# Antibody Fv variants against a Methanopyri DUF4065 protein

The binder covered a mixed surface on the DUF4065 domain-containing protein from Methanopyri: a helix bearing acidic and hydrophobic side chains, neighbouring strands and loops, and a patch of basic residues. All structures and binding effects described here were computed, not measured.

Target sequence: MHARCRCHSAEPAGVDLKPLVKYIVAVRPGIDKRSLFRTVYLIDKGFERETGRPLTGTNYGHCMLLKAPYFSVDVKDAIFELLESGEVELRAERDEEGRLVSTYRPVGYGPEDVEPELRRAFGLNGPRWEVFERVLERALP

Starting Fv: VH: QVQLVQSGAEVKKPGASVKVSCKAFGYTFTSTLIHWVRQAPGQGLEWVGWIIPANGNTNYAQKFQGRVTMTRDTSISTAYMELSRLRSDDTAVYYCARLKLGRTSNAIWGQGTMVTVSS VL: DIQMTQSPSSVSASVGDRVTIACRASESIDDDLNWYQQRPGKAPQLLIYAASFLQSGVPSRFSGSGSGTDFTLTINSLQPEDFATYYCQQDEFPPFTFGGGTKLEIK

A model of the two together, with the target as the first chain:
């Protein structure tokens, strides 16, 4: 029997994911932490499939205890920076099993307000924006 | 340089209130949370709560709910913590802090404010 | 609220020793665990964030590990300046609670 791998973070890549996190939270107000991390991961996988490269360049932690490897310190940092600036609201809610989960809501903006910032941050012009929209639709919970 | 400067030591009687100030220098005050953390003599650190300077929203530890009020004045980059109905076990050093929660902010602690509650 | 339990509450050690300090969370906090060092009369200083990443300027003899509920801080080859009190803190769920502290004393 091999030793069981514990969950651990990958080293941060230093990419600023705030525009992407803001956009996801705006299109899915009340998204939970697990779903938010998973959505970023699936966007990167979808971009890699469509273009040959991931969108963000962030590093993902490997964790055999989770359904999917989607742990990113860069995503965590983006969430907390948005909380600190008051742009994202954090709520702690109980799920159906009584477990504590974090949920996130935009503060006073919609996706249209974030789109210019997101496009600049990731070079999402013309054809790349169409890829992003398609990939995002499949990634969203 | 980036720093948090707190008001001076206070001596209070039981039942009184105290208001500690925390002035931010060298960074955009509304870009980070301000946390309040206290430490009784010889004891560990105790999180009191936070304020989000950008919108004034607060979150308090349950132990302090109903006795603590956190405010800020963005025009002078200053956060405040007021603790009411003081008792002797509120004697502590009270810190304001910018904790490391994002890559772009470093953890910065104020120098601490000693609050002594004695009859 | 998330309860953070540190052990041991104190430890005596000599310069050059390897010291390990444990921290346990009452619910999973993923890797949202910070370690602070506090010297007497001083404000705490951040050592480790996100369970395992060294804050800028922190010596490489410090390391952190763990995820979920169980975390450790390790100091390899203890130096005289390392005699201080160490706190873990979770930043997953408000309130962002601290552990009770571990005082590291010279033997």
């Amino acid at each position: 029997m091999h030793a069981r791998c514990r969950c651990h973070s990958a080293e941060p890549a230093g990419v600023d994911l705030k525009p992407l996190v803001k956009y996801i939270v705006a299109v899915r107000p009340g998204i939970d932490k697990r779903s938010l991390f998973r959505t970023v991961y699936l966007i990167d996988k979808g971009f890699e499939r469509e273009t040959g490269r991931p969108l963000t360049g962030t590093n993902y932690g490997h964790c055999m205890l989770l359904k999917a490897p989607y742990f990113s310190v860069d995503v965590k940092d983006a969430i907390f920076e948005l909380l600190e600036s008051g742009e994202v609201e954090l709520r702690a809610e109980r799920d159906e099993e009584g477990r504590l989960v974090s949920t996130y809501r935009p503060v006073g903006y919609g996706p249209e307000d974030v789109e210019p910032e997101l496009r600049r941050a990731f070079g999402l012009n013309g054809p790349r924006w169409e890829v992003f929209e398609r990939v995002l639709e499949r990634a969203l919970p | 340089q980036v720093q948090l400067v707190q008001s001076g030591a206070e001596v209070k009687k039981p039942g009184a209130s105290v208001k500690v100030s925390c002035k931010a220098f060298g960074y955009t005050f509304t870009s980070t949370l301000i946390h309040w953390v206290r430490q009784a003599p010889g004891q560990g650190l105790e999180w009191v709560g936070w304020i989000i300077p950008a919108n004034g929203n607060t979150n308090y530890a349950q132990k302090f709910q109903g006795r603590v009020t956190m405010t800020r004045d963005t025009s002078i980059s200053t956060a405040y913590m007021e603790l009411s109905r003081l008792r002797s076990d509120d004697t502590a050093v009270y810190y304001c802090a910018r904790l490391k929660l994002g890559r772009t902010s470093n953890a910065i602690w104020g120098q601490g404010t000693m609050v002594t509650v004695s009859s | 609220d998330i309860q953070m339990t540190q052990s041991p509450s104190s430890v005596s050690a000599s310069v050059g020793d390897r010291v390990t300090i444990a921290c346990r969370a009452s619910e999973s906090i993923d890797d949202d665990l910070n370690w602070y060092q506090q010297r007497p009369g001083k404000a705490p200083q951040l050592l480790i964030y996100a369970a395992s990443f060294l804050q800028s300027g922190v010596p490489s003899r410090f390391s952190g590990s763990g995820s979920g509920t169980d975390f450790t801080l390790t100091i390899n080859s203890l130096q005289p300046e390392d005699f201080a009190t160490y706190y873990c803190q979770q930043d997953e769920f408000p309130p962002f609670t601290f552990g009770g502290g571990t005082k590291l004393e010279i033997k």

H: and L: mark the binder's heavy and light chains, and unprefixed residues belong to the target. Numbering is sequential along each chain. Each design was made from, and compared with, the reference, meaning the best design up to that point.

## Heavy-chain loops along the acidic helix

Predicted binding under H:G102→P, in CDR-H3, was preserved. Glycine had only grazed the helix, whereas proline rested against E81. H:K100 gained contact with F80 as H:L101 lost it, and other gains and losses may likewise have cancelled. The starting Fv remained the reference.

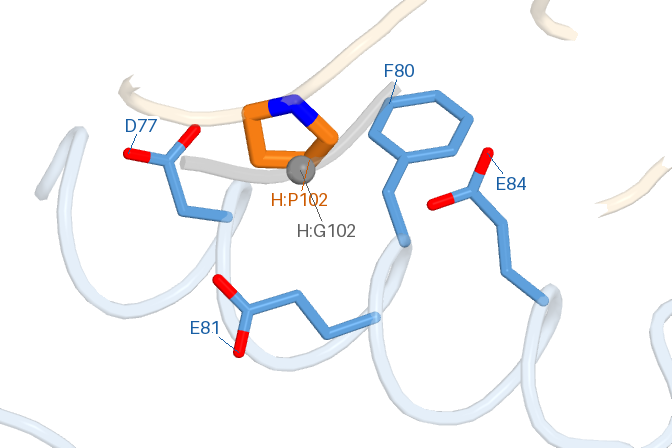
H:G102→P, with the old residue in gray, the new one in orange and target residues D77, F80, E81 and E84 in blue. Here and below, any dashes link polar atoms that lie close in one sampled model; the text follows the consensus of the predictions, so the two can differ.

Computationally, the binder carrying H:A54→N in CDR-H2 bound comparably to the reference. Alanine had skimmed S85 and G86, while asparagine packed against S85 and hydrogen-bonded to its backbone. That bond may only have repaid the cost of desolvating the amide, and the mutation was not kept.

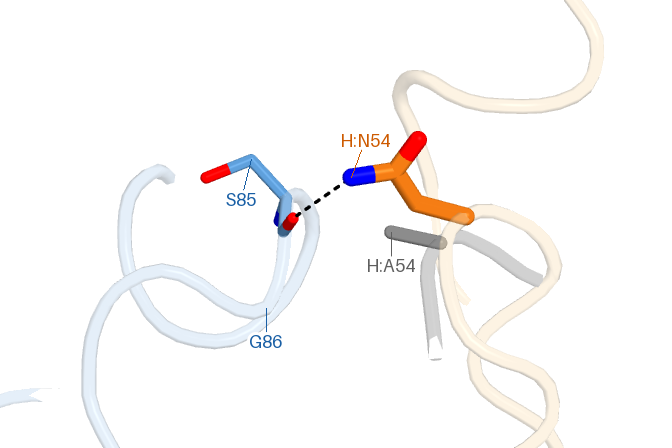
H:A54→N beside S85 and G86.

Taken together, H:T32→Y and H:L33→N in CDR-H1 appeared binding-neutral in the prediction. Both original residues had packed against E84. Asparagine kept that contact and added hydrogen bonds, but tyrosine hardly reached E84, so the effects may have offset each other. Neither was retained.

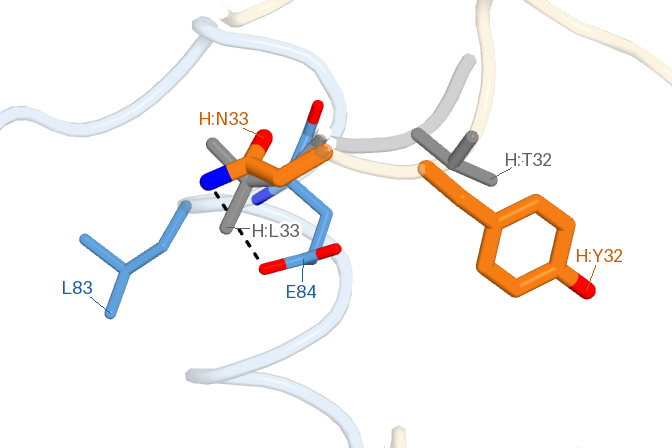
H:T32→Y and H:L33→N beside L83 and E84.

Predicted binding under H:G102→S was improved, and this design became the reference. Serine settled against D77, which glycine had only brushed, and neighbouring H:R103 gained a backbone hydrogen bond to D77 and contact with V73. A small polar side chain may seat this loop in a way that neither flexible glycine nor constrained proline did.

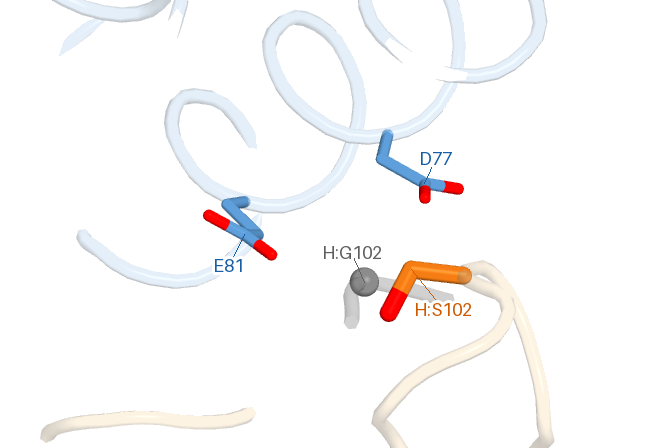
H:G102→S beside D77 and E81.

Computationally, the binder carrying H:S31→H and H:L101→V compared unfavorably with the reference and was dropped. H:31 stayed peripheral, but valine gave up leucine's packing against F80 and E84, and H:R103 lost its hold on V73 and D77. The shorter side chain is the likelier cause, although neither mutation was tested alone.

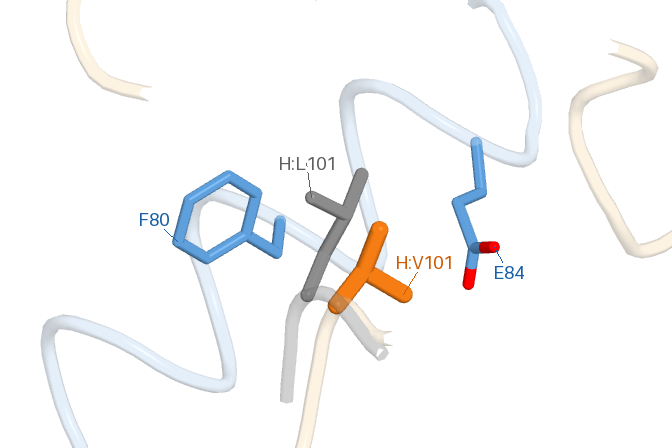
H:L101→V beside F80 and E84.

## Light-chain loops at the strands and basic patch

Taken together, L:F53→N and L:F93→V appeared to favor modelled binding, and both entered the reference. In CDR-L2, asparagine gave up only a glancing contact with S9. In CDR-L3, valine kept the packing against A92, L100 and V101, though not target S102, while L:D30 gained contact with L66. Removing a little-used aromatic ring or fitting the strands more compactly could each have helped.

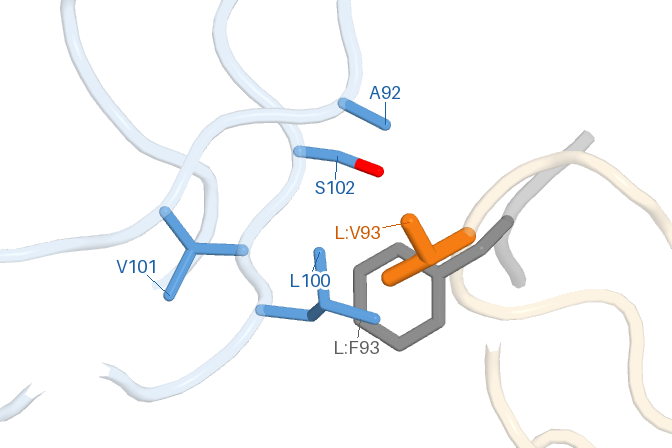
L:F93→V beside target residues A92, L100, V101 and S102.

Predicted binding under L:S28→G, in CDR-L1, was preserved. Serine had lain at the fringe of R34 and L66, and glycine made no lasting contact, suggesting that this side chain contributed little. The reference was unchanged.

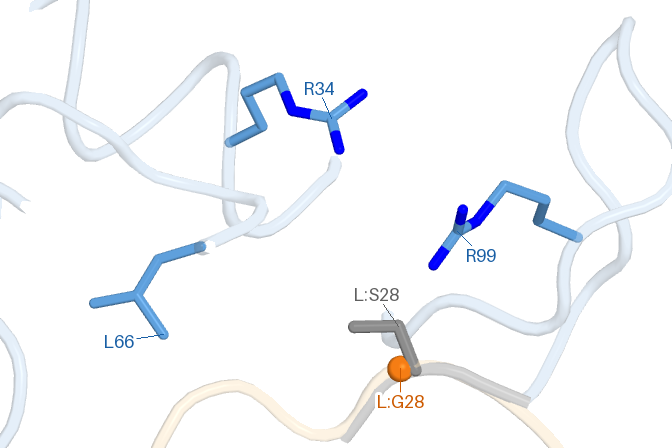
L:S28→G near R34, L66 and R99.

Computationally, the binder carrying L:E92→L in CDR-L3 bound less well than the reference. The backbone hydrogen bond to target S102 survived, but leucine could not replace the salt bridge to K33. The pose also shifted, with H:R103 leaving P12 and V73 for D16. Glutamate, which probably helped orient the Fv, was kept.

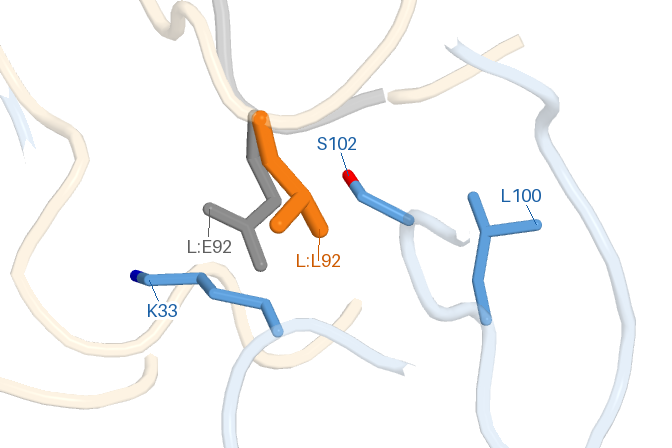
L:E92→L beside target residues K33, L100 and S102.

## CDR-H1 and CDR-H3 at the helix ends

Taken on its own, H:T32→Y appeared to disfavor modelled binding and was discarded. Here tyrosine packed against E84, which threonine now scarcely met, but the H:R103 contact with V73 and the L:D30 salt bridge to K33 disappeared. The bulky ring may have gained local contact at a cost elsewhere.

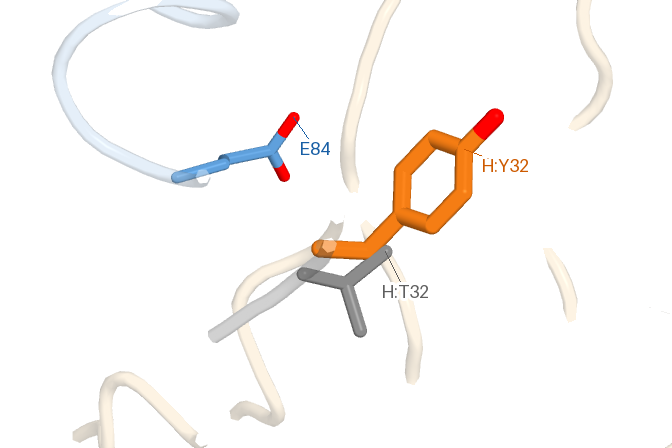
H:T32→Y beside E84.

Predicted binding under H:R103→Y was preserved. Tyrosine lost arginine's contact with P12 but kept the packing against V73 and D77 and the backbone hydrogen bond to D77. Size and backbone placement therefore seemed more important here than positive charge. Arginine stayed in the reference.

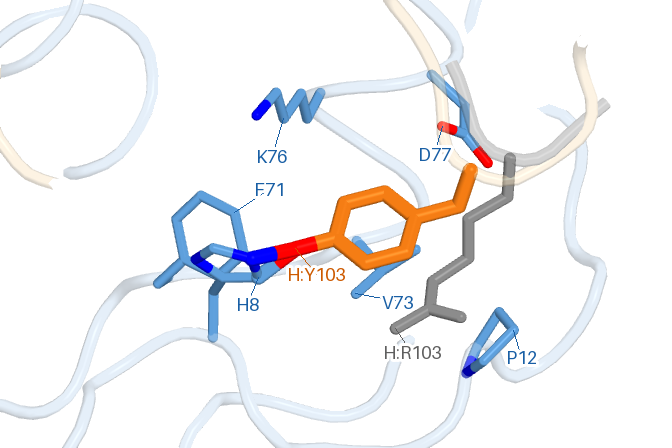
H:R103→Y among target residues including P12, V73 and D77.

Computationally, the binder carrying H:L33→R and H:T104→S bound far less well than the reference and was rejected. Arginine kept leucine's packing against L83 and E84 and added a salt bridge and backbone hydrogen bonding to E84. However, serine lost threonine's hydrogen bond to E81, the pose moved, and H:W50, H:A54 and H:S102 lost packing along the helix. Crowding by arginine, the missing E81 bond or both could have been responsible.

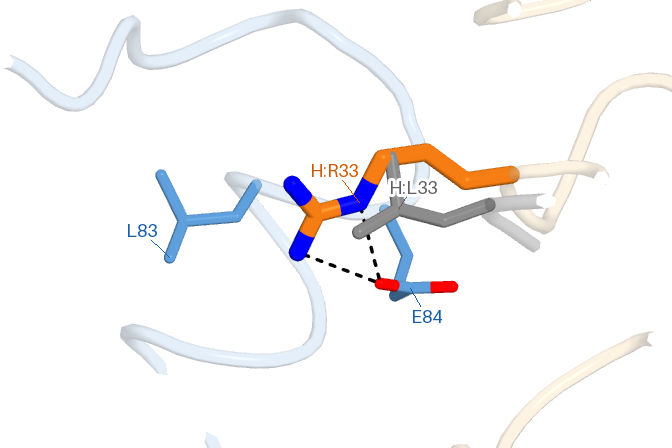
H:L33→R beside L83 and E84.

## CDR-L3 between strand and helix

Taken on its own, L:P94→M appeared to weaken predicted binding, so proline stayed. Proline had lain against L90 and A92, whereas methionine reached L90 and R91, and the L:D31 salt bridge to K76 was lost. The rigid ring may hold a loop shape that a flexible hydrophobic chain cannot.

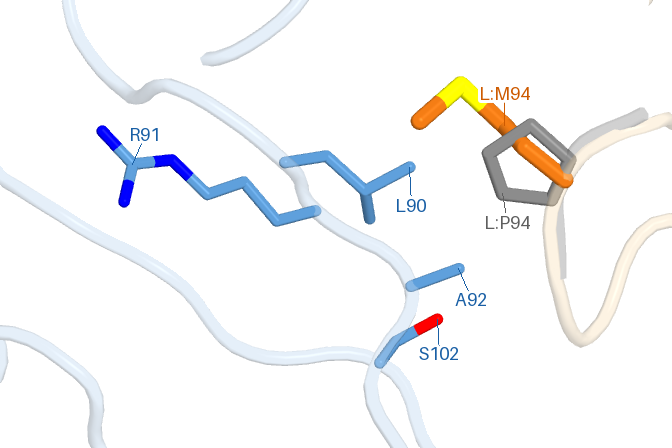
L:P94→M beside target residues L90, R91, A92 and S102.

Predicted binding under L:D91→Y was improved, making this design the reference. Aspartate had made only marginal contact with F80, while tyrosine packed against it. An aromatic ring is plausibly a better neighbour for phenylalanine than a carboxylate, which is costly to shield from water.

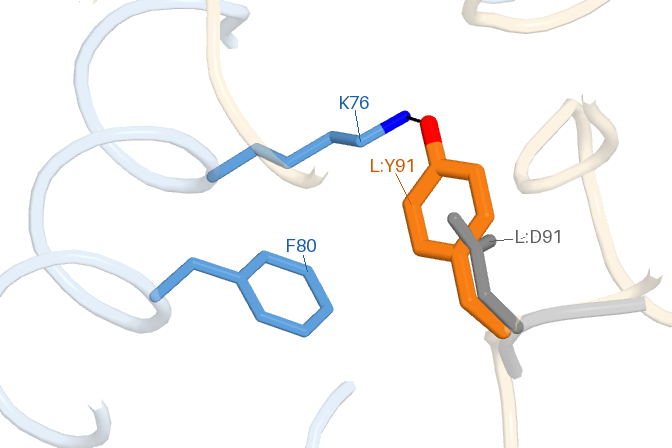
L:D91→Y beside K76 and F80.

## Both chains around K76 and F80

Computationally, the binder carrying H:T104→R and L:D32→K compared unfavorably with the reference and was set aside. Arginine exchanged the E81 hydrogen bond for a position near positively charged K18. In CDR-L1, lysine packed against K76 and F80 but forfeited aspartate's salt bridges to K33 and K76, and sat close to K33. Both mutations brought like charges together, so either could have contributed.

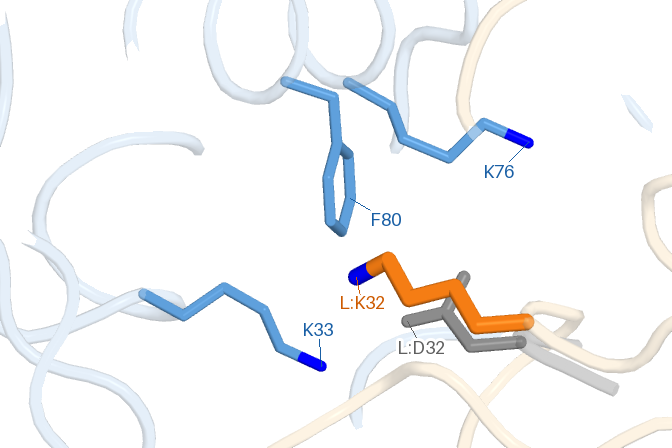
L:D32→K beside K33, K76 and F80.

Taken together, H:T32→Y and H:L101→M appeared binding-neutral in the model, and neither was adopted. Tyrosine again met E84 more closely than threonine, while methionine kept leucine's F80 contact and also reached E84. Methionine may have offset a tyrosine penalty, but the reference had changed since tyrosine was tested alone.

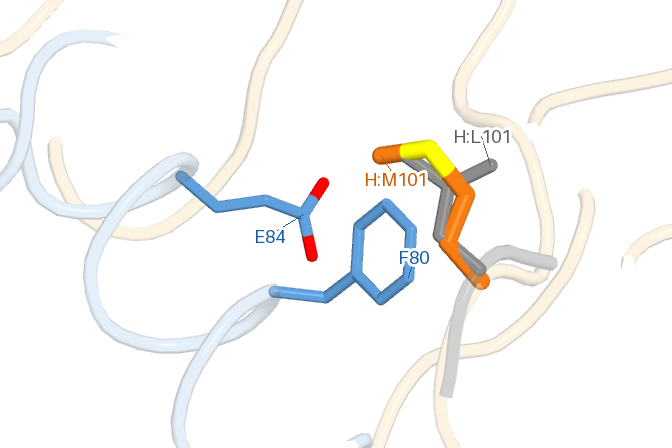
H:L101→M beside F80 and E84.

Predicted binding under H:I52→V and H:S102→T was preserved, leaving the reference as it was. In CDR-H2, valine, like isoleucine, only skirted L83, E84 and G86. Threonine kept serine's D77 contact and added F80, but H:T104 lost its hydrogen bond to E81, perhaps an even exchange.

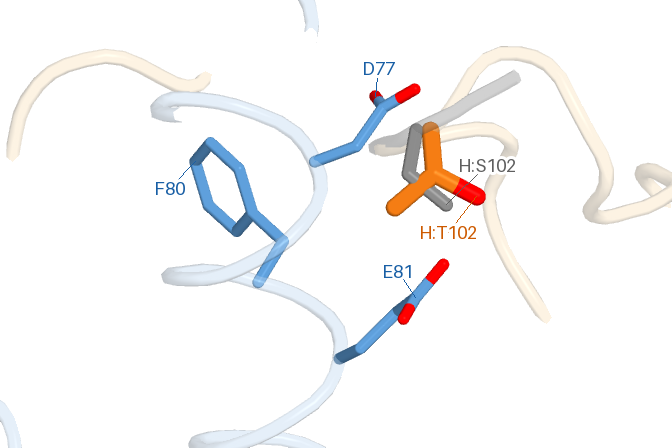
H:S102→T beside D77, F80 and E81.

Computationally, the binder carrying L:Y91→F bound comparably to the reference, which kept tyrosine. Both rings packed against F80, suggesting that the aromatic surface supplied the benefit and the hydroxyl was dispensable.

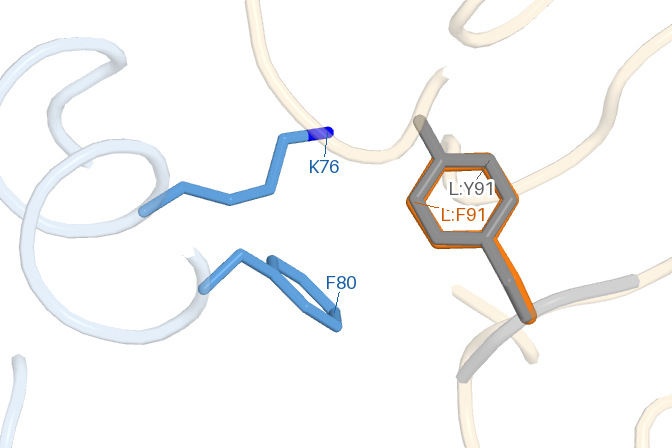
L:Y91→F beside K76 and F80.

## The whole interface

The best design combined H:G102→S, L:F53→N, L:D91→Y and L:F93→V. It was predicted to bind far better than the starting Fv, and its interface was modelled with confidence.

Final Fv: VH: QVQLVQSGAEVKKPGASVKVSCKAFGYTFTSTLIHWVRQAPGQGLEWVGWIIPANGNTNYAQKFQGRVTMTRDTSISTAYMELSRLRSDDTAVYYCARLKLSRTSNAIWGQGTMVTVSS VL: DIQMTQSPSSVSASVGDRVTIACRASESIDDDLNWYQQRPGKAPQLLIYAASNLQSGVPSRFSGSGSGTDFTLTINSLQPEDFATYYCQQYEVPPFTFGGGTKLEIK

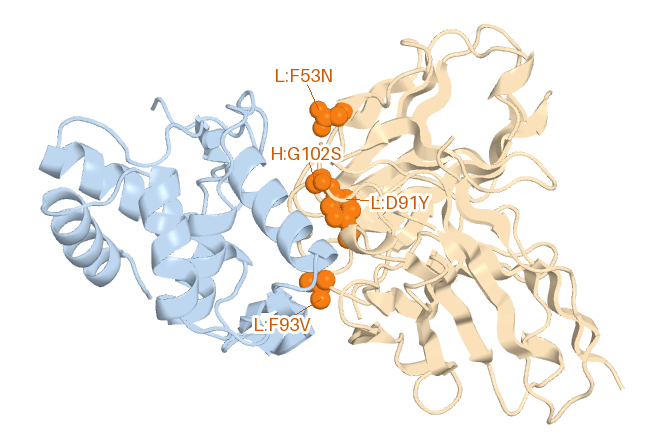
The final complex, with the target in pale blue, the binder in pale orange and side chains that differ from the start as orange spheres.

Along the helix, the predictions favored hydrophobic cover for F80, with an aromatic ring at L:91 and a side chain with leucine's reach at H:101. They also favored a small hydroxyl-bearing residue at H:102 against D77, while H:103 accepted either arginine or tyrosine. The best design kept H:L33 against L83 and E84, and H:T104 bonded to E81.

At the basic patch, the predictions favored acidic residues, with L:E92 facing K33 and L:D32 facing K33 and K76, although L:32 was only tested in a pair. At the strands they favored proline at L:94 and a compact valine at L:93, the latter introduced together with L:N53.

The predictions argued against placing positive charges near the target's lysines, removing the L:92 salt bridge, or introducing tyrosine alone at H:32. Extra local contacts were a poor guide to predicted binding when the pose shifted or other loops lost their hold.